# Reading the interface between a minibinder and a bacterial toxin

The starting design is a 94-residue helical minibinder that rests its second and third helices, and the loop between them, against a bacterial toxin.

Toxin sequence: MANYRLTQAAKEDLRQIYFYGLETWGEAAADQYYNDLFDRFEQIAAQPYLYPSVDFIRKGYRRSVCGVNSIYYRIENDVVEIMAILRSQDTDTELEF

Starting binder: MMPSAELRERRRELRRMLEELERELIELLRRHGADKYANRIAQLADGSPEISLVAQRQALEHLARTSPEAAGQVREFRRRIDEFEARYAAAEAQ

Predicted structure:
């Protein structure tokens, strides 16, 4: 199975997402969503080219939508690198990536 | 307020404790065929303790469900995680 790596920025995104989920949805839902994000990282690592390219946002990036977030990643030397996890509902945020 | 040297030493101790938890739990998970969960914990090294602890608790839940022979070790790790979290929360309140 191809491996993946979280950048420091993506780890901080994950932290902010988790605490937002705790505050907004409660612990059970936040925990489930955290697991859903990791399941998706693993799916991306297994099939890195399954999800669309988003070169128009940033050259070489791909995007996988998971719940309310877009996972931005690239493939470097056969390793998937998770670059950012941003809110999908904010289209201005996507364009300013 | 707390002297900066004492705060730095407390933070170093907590970092060492977290690193030990991560290393030991990764080893336990791999011995029981839970490589997915071991990899998640490994991916969170050098990140915030909070997201590492979530990964560790989920891994222990999985191990409790799938490897009853590890029940004693699961209980001990849960106790150690609870202790770390309490000390970490206290240090962050400074």
């Amino acid at each position: 199975m191809a491996n993946y790596r979280l950048t420091q920025a993506a780890k901080e995104d994950l932290r902010q997402i988790y605490f937002y989920g705790l505050e907004t949805w409660g612990e059970a839902a936040a925990d489930q969503y955290y697991n859903d994000l990791f399941d998706r990282f693993e799916q991306i690592a297994a099939q890195p080219y399954l999800y669309p390219s988003v070169d128009f946002i940033r050259k070489g990036y791909r995007r996988s939508v998971c719940g309310v977030n877009s996972i931005y990643y690239r493939i470097e030397n056969d390793v998937v690198e998770i670059m950012a996890i941003l809110r999908s509902q904010d289209t201005d945020t996507e364009l300013e990536f | 307020m707390m002297p900066s040297a004492e705060l730095r030493e407390r933070r170093r101790e907590l970092r060492r404790m977290l690193e030990e938890l991560e290393r030991e739990l990764i080893e336990l998970l791999r011995r029981h065929g839970a490589d997915k969960y071991a990899n998640r914990i490994a991916q969170l090294a050098d990140g915030s303790p909070e997201i590492s602890l979530v990964a560790q608790r989920q891994a222990l839940e999985h191990l409790a469900r799938t490897s009853p022979e590890a029940a004693g070790q699961v209980r001990e790790f849960r106790r150690r995680i609870d202790e770390f979290e309490a000390r970490y929360a206290a240090a962050e309140a400074q």

The binder's helix 2 faces the toxin's Phe38, the acidic Asp39 and Glu42, and a strand carrying Tyr4. Helix 3 lies across the toxin's Leu14, Arg15, Tyr18, Phe19 and Tyr34. All structures and outcomes here are model predictions, so experiments might show different binding effects.

Each candidate is made from, and compared with, the best design so far, called the reference. Edited residues belong to the binder, and the partners they touch belong to the toxin.

## Helix 2 and the face around Phe38

What does K36R/Q43Y do, given that Lys36 pairs with Asp39 and touches Glu42, while Gln43 packs on Tyr4 and hydrogen-bonds to its backbone?

The modelled interface deteriorates sharply. Arg36 pairs with both acids and Tyr43 bonds to Asn3, but the binder's Arg40 loses its salt bridge to Glu42, and helix 3 loses polar contacts. The larger side chains may shift the whole binder.

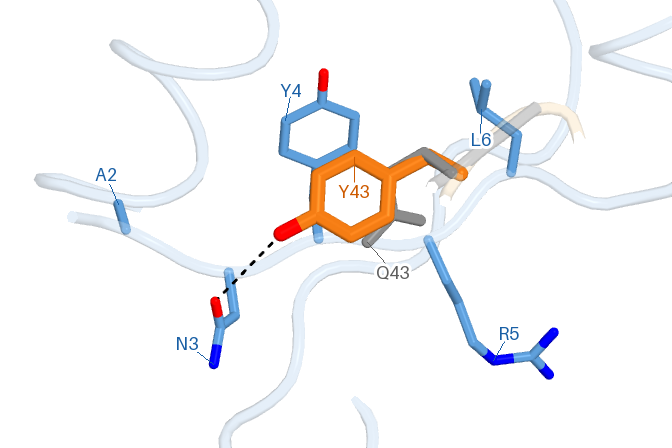
Q43Y beside toxin Asn3 and Tyr4, with the old side chain gray, the new one orange and toxin residues blue. Here and below, any dashes link polar atoms that lie close in one sampled model; the text goes by what most predictions agree on, which may be fewer bonds.

Leu44 rests on Phe38, and Glu50 pairs with Arg15 while touching Phe19. How does L44I/E50K fare?

The predicted effect is strongly negative. Ile44 only grazes its neighbours, and Lys50 keeps Phe19 but loses the salt bridge. Placing a positive charge near Arg15 is a plausible cause.

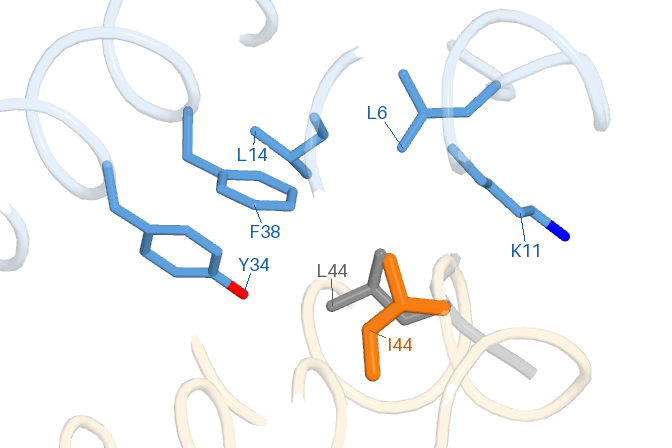
L44I among toxin Leu6, Lys11, Leu14 and Phe38.

Arg40 bonds to Asn35, packs on Phe38 and pairs with Asp39 and Glu42. What follows from R40Y/E50L, which also replaces the partner of Arg15?

A large deterioration follows in the model. Tyr40 keeps only Phe38, and Leu50 only Phe19. Both retain packing, which suggests that the lost polar interactions matter.

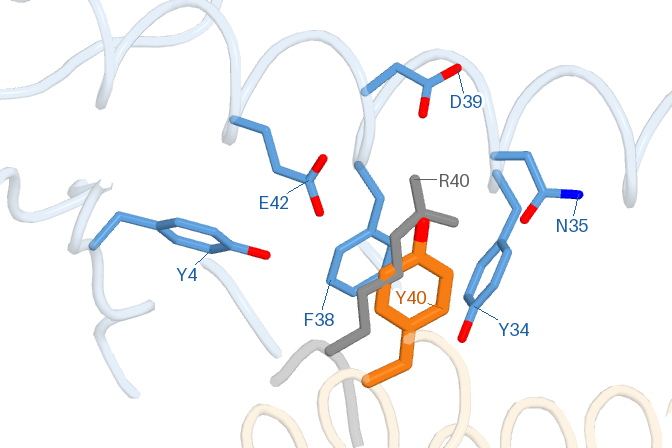
R40Y near toxin Asn35, Phe38, Asp39 and Glu42.

Arg40 and Leu44 both lean on Phe38. Where does R40V/L44W leave the complex?

The modelled interface deteriorates badly, and no reliable pose emerges. Valine cannot pair with the acids and tryptophan may be too bulky, though there are no dependable contacts to confirm this.

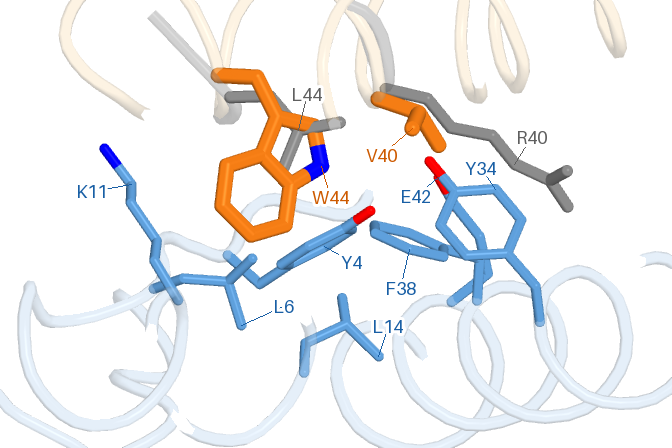
R40V/L44W with toxin Leu6, Leu14, Phe38 and Glu42.

Gln43 bonds to the backbone of Tyr4, and Gln58 to that of Asp31 while packing on Tyr34. What is the effect of Q43M/Q58E?

The predicted effect is about neutral, and the reference stays. Met43 lies along Tyr4, Arg5 and Leu6. Glu58 bonds to Asn35 but sits close to the like-charged Asp31, so gains and costs may cancel.

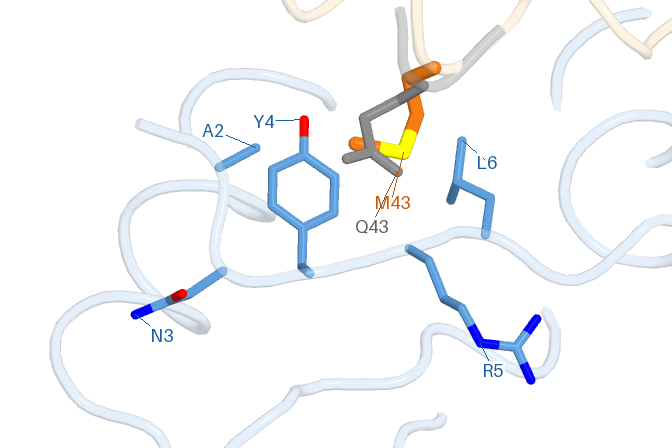
Q43M along toxin Tyr4, Arg5 and Leu6.

Lys36 and Arg40 both form salt bridges with Asp39. How does the model respond to K36R/R40L?

The interface deteriorates severely, with no trustworthy placement of the binder. A positive charge at 36 apparently cannot stand in for Arg40, although both edits could contribute.

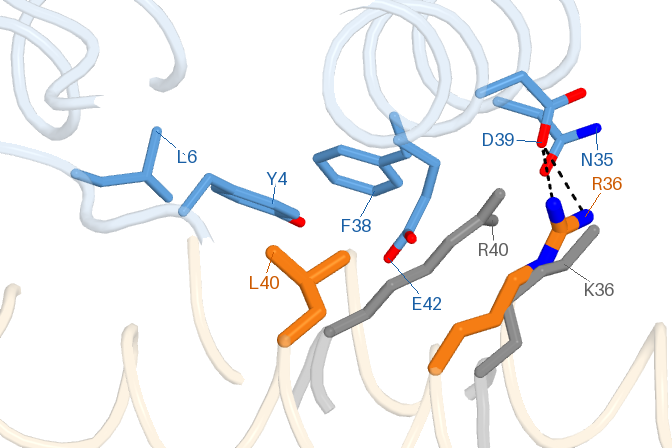
K36R/R40L facing toxin Phe38, Asp39 and Glu42.

## Both helices and the connecting loop

Asn39 has no steady partner, whereas Gln58 touches Asp31 and Tyr34. What comes of N39Y/Q58Y?

The predicted effect is heavily negative. Tyr39 reaches Tyr4 and Tyr58 bonds to Asn35, but the binder's Gln43 loses its bond to Tyr4, and Ala55 leaves Tyr34. The new rings may displace existing contacts.

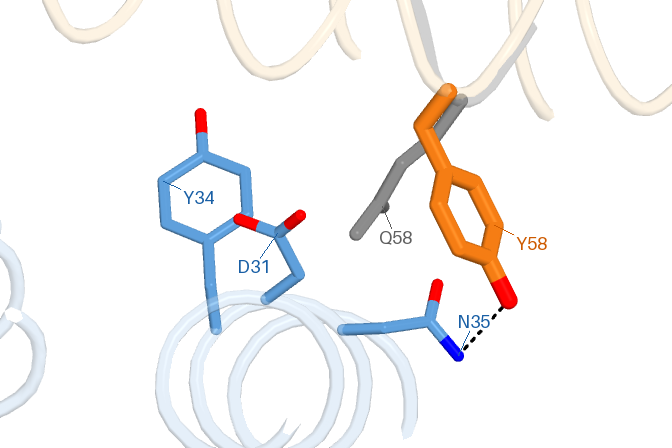
Q58Y near toxin Asp31, Tyr34 and Asn35.

In the loop, the backbone of Ala45 bonds to Lys11, and on helix 3 Ala55 packs on Tyr34. What happens with A45I/A55K?

The modelled interface deteriorates greatly, and the binder's position becomes uncertain. One or both sites may lack room for a larger side chain.

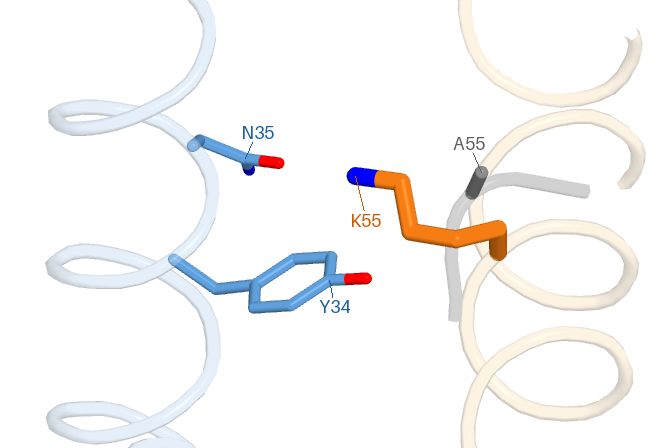
A55K beside toxin Tyr34 and Asn35.

Val54 sits on Tyr18 and Tyr34, and Arg40 spans Asn35, Phe38 and the two acids. How does R40I/V54R compare?

Its predicted effect is strongly negative. Arg54 bonds to Tyr18 and pairs with Glu27 and Asp31, while Ile40 keeps only Phe38. The binder's Ile51 also leaves Leu14 and Arg15, so the new salt bridges seem a poor trade.

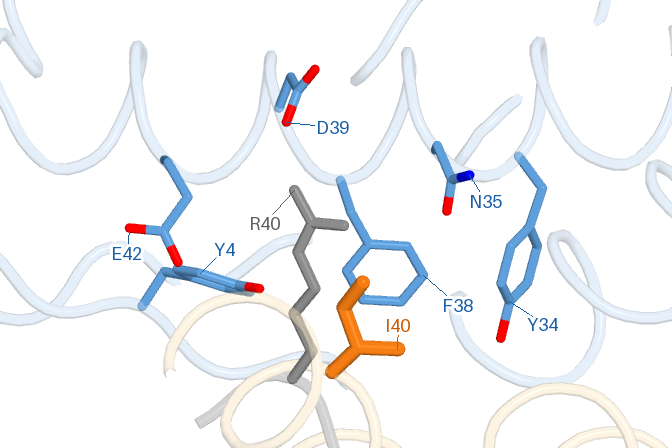
R40I near toxin Phe38, Asp39 and Glu42.

What does K36P/Q43L bring, replacing the lysine beside Asp39 and Glu42 and the glutamine on Tyr4?

It brings a steep deterioration in the modelled interface. Leu43 still packs on Tyr4, but Pro36 has no steady partner, and the binder's Arg40 loses its pairing with Glu42. Proline, lacking a backbone hydrogen-bond donor, may disturb helix 2.

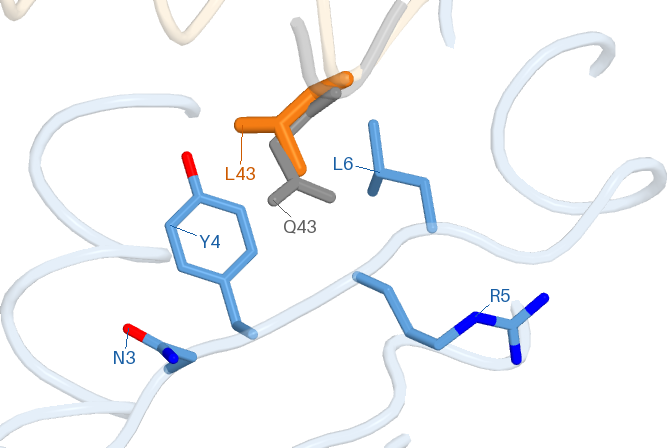
Q43L beside toxin Tyr4, Arg5 and Leu6.

Arg40 pairs with both acids, and the loop's Ser48 just brushes Arg15. What is predicted for R40K/S48K?

The effect is large and negative. Lys40 retains Asn35 and Phe38 and touches Tyr34, but forms neither salt bridge, perhaps for lack of arginine's reach and broad charged tip. Lys48 packs against the like-charged Arg15, another possible cost.

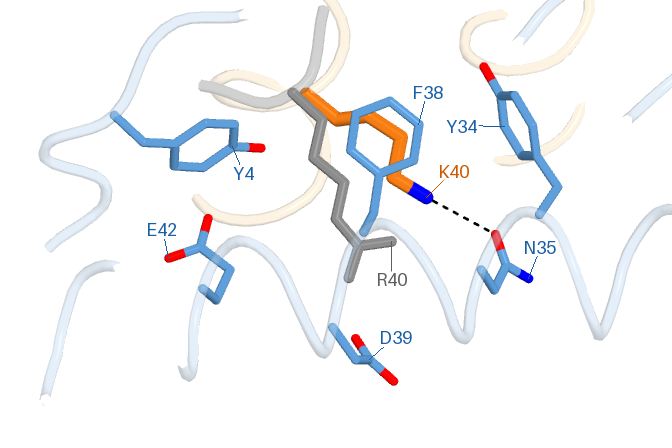
R40K near toxin Asn35, Phe38, Asp39 and Glu42.

Gln43 holds Tyr4, and neighbouring Leu44 touches Phe38. How does Q43E/L44N turn out?

The modelled interface deteriorates drastically, leaving no credible pose. Burying a polar asparagine against Phe38 could be costly, as could the added negative charge.

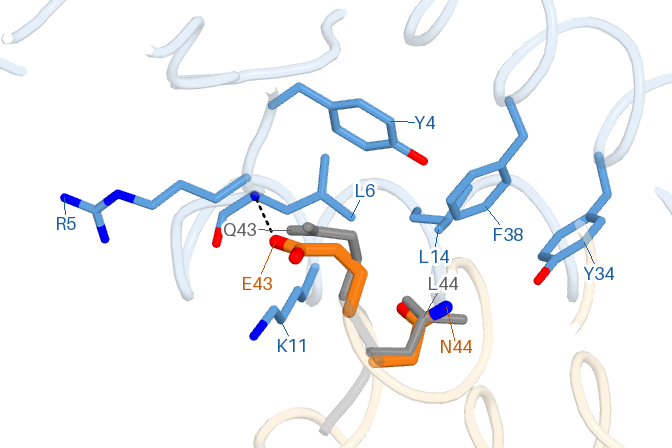
Q43E/L44N with toxin Tyr4, Leu6, Leu14 and Phe38.

Gly47 lightly touches Lys11, and Val54 packs on Tyr18 and Tyr34. What difference does G47A/V54I make?

The modelled interface is essentially unchanged, so neither edit is kept. Ala47 packs on Lys11, and Ile54 holds both tyrosines, as might be expected of a similar hydrophobic side chain. The binder's Glu50 loses its salt bridge to Arg15, suggesting that this pair is dispensable.

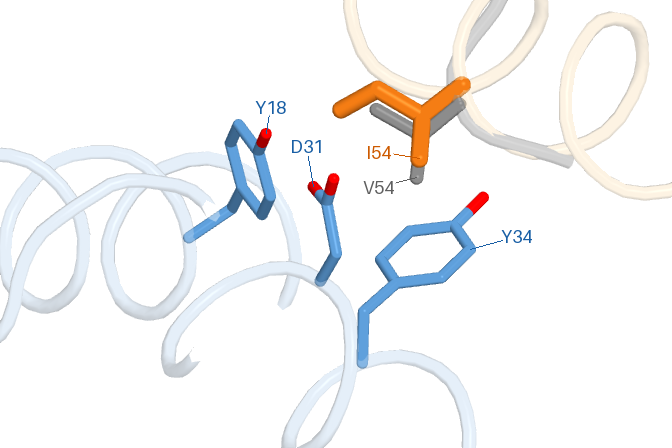
V54I against toxin Tyr18 and Tyr34.

Consider K36Y/S48N, at the lysine that pairs with Asp39 and the serine that skims Arg15. Which way does the prediction go?

The effect is deeply negative, and the model cannot place the binder with confidence. Losing a positive charge beside the toxin's acids may contribute, but no reliable contacts settle the matter.

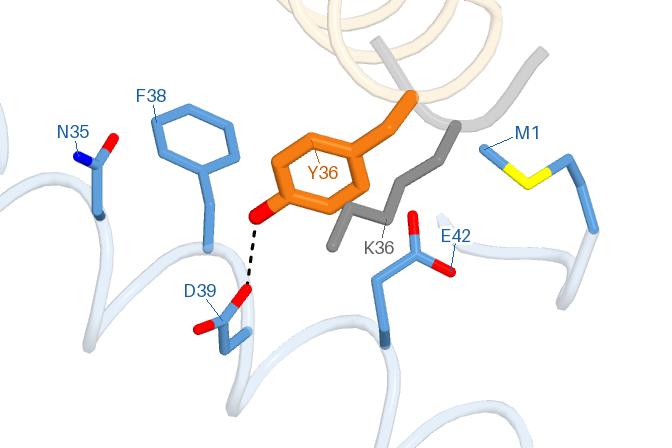
K36Y near toxin Asp39 and Glu42.

## Around the toxin's strand and helical surface

Arg12, on helix 1, has no steady contact, while Leu44 packs on Phe38. What is the result of R12A/L44V?

The modelled interface improves, and this candidate becomes the reference. Ala12 has no steady partner either, and Val44 lightly touches Leu6, Leu14, Tyr34 and Phe38. The binder's Gln43 gains a bond to the backbone of Leu6, while Ala45 loses its bond to Lys11. The smaller valine may let helix 2 settle better, though its effect cannot be separated from that of R12A.

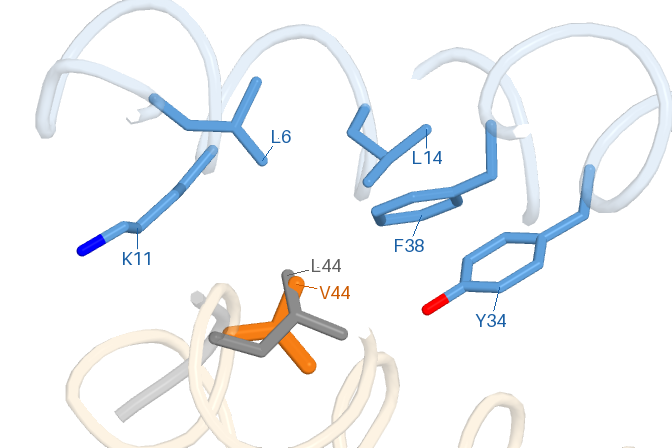
L44V among toxin Leu6, Leu14, Tyr34 and Phe38.

Gln43 now bonds to the backbones of Tyr4 and Leu6, and Val54 still rests on Tyr18 and Tyr34. What does Q43E/V54K do?

The predicted effect is strongly negative. Glu43 keeps the Leu6 bond and touches Arg5 but leaves Tyr4. Lys54 stays on both tyrosines, bonds to Tyr18 and pairs with Asp31. The cost of partly burying two charges may outweigh these additions.

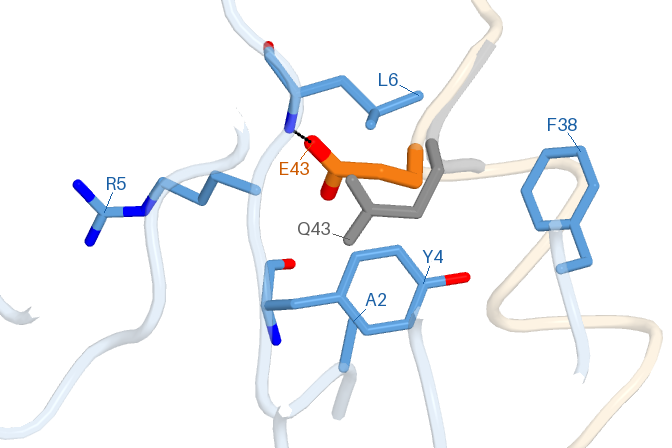
Q43E along toxin Tyr4, Arg5 and Leu6.

Ile41 has no steady partner, and Gln43 makes those same bonds to the strand. How does I41V/Q43A fare?

The predicted effect is positive, and both edits pass into the new reference. Val41 also lacks a steady contact, while Ala43 gives up the strand and packs on Phe38. The binder's Asn39 now touches Ala2, Val54 adds Phe19, and Gln58 bonds to the side chain of Asp31 instead of its backbone. Less bulk may allow a closer fit, but neither edit is tested alone.

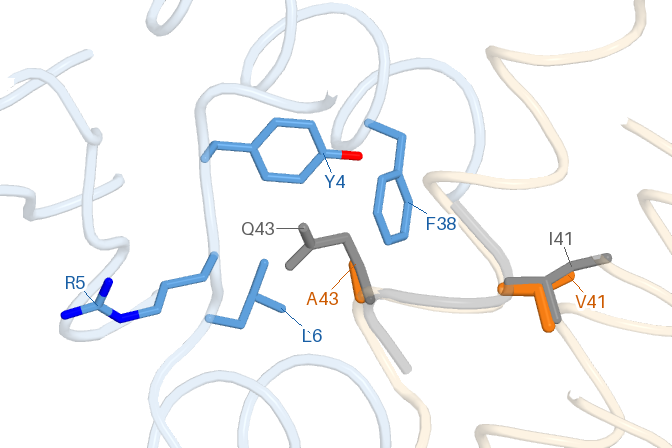
I41V/Q43A with toxin Tyr4, Leu6 and Phe38.

Arg40 still bonds to Asn35, Asp39 and Glu42 from its place on Phe38, and Val54 touches Tyr18, Phe19 and Tyr34. What about R40Q/V54T?

The modelled interface deteriorates by a wide margin. Gln40 keeps only Phe38, and Thr54 loses Phe19. Neutral glutamine cannot form the salt bridges, and a hydroxyl probably suits the aromatic patch less well than a methyl group.

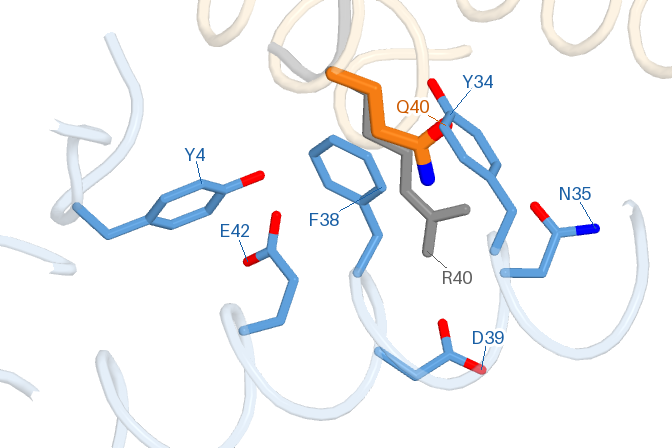
R40Q near toxin Asn35, Phe38, Asp39 and Glu42.

The loop's Asp46 bonds to Gln8 through its backbone, and Pro49 has no steady partner. What follows from D46G/P49A?

The predicted effect is roughly neutral, and the reference stands. Gly46 keeps the bond, which needs no side chain, and Ala49 makes no steady contact, probably explaining why so little changes.

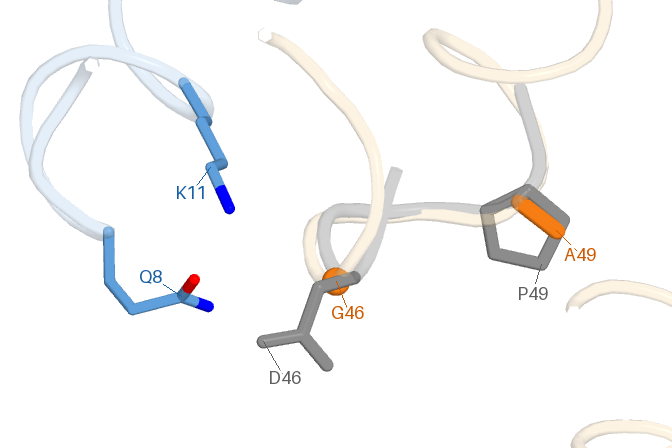
D46G/P49A near toxin Gln8 and Lys11.

## What the toxin wants from a binder

The best design carries R12A/I41V/Q43A/L44V, and its confidently modelled interface improves on the starting one.

Final binder: MMPSAELRERRAELRRMLEELERELIELLRRHGADKYANRVAAVADGSPEISLVAQRQALEHLARTSPEAAGQVREFRRRIDEFEARYAAAEAQ

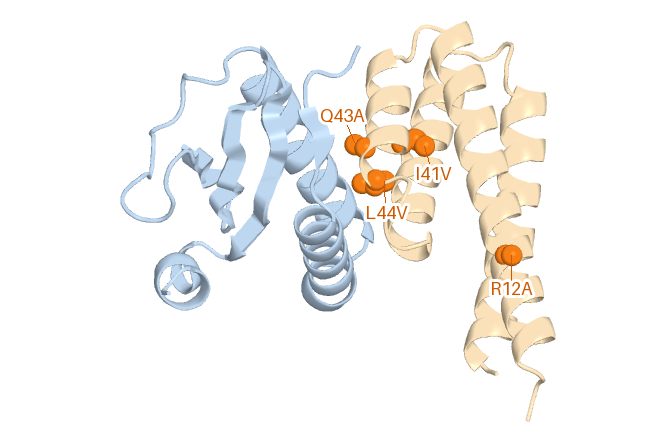
The whole final complex, with the toxin pale blue, the binder pale orange and the side chains that differ from the start as orange spheres.

The predictions favor arginine at binder position 40, packing on the toxin's Phe38 while reaching Asn35, Asp39 and Glu42. Every candidate replacing it deteriorates greatly, even with lysine, although each carries a second edit. With the same caveat, they favor keeping Lys36 beside the acids.

Near Phe38, they favor small nonpolar residues, Ala43 and Val44, and do not require hydrogen bonds to the toxin's strand. On helix 3, they favor hydrophobic packing: Ile51 on Leu14, Arg15 and Tyr34, and valine or isoleucine at 54 on Tyr18 and Tyr34. Gln58 adds a hydrogen bond to Asp31, and the loop's backbone adds one to Gln8.

As far as paired edits can show, the predictions argue against new aromatic bulk or proline on helix 2, lysine near the toxin's Arg15, and charged or polar residues at 44 and 54, even where these gain a salt bridge.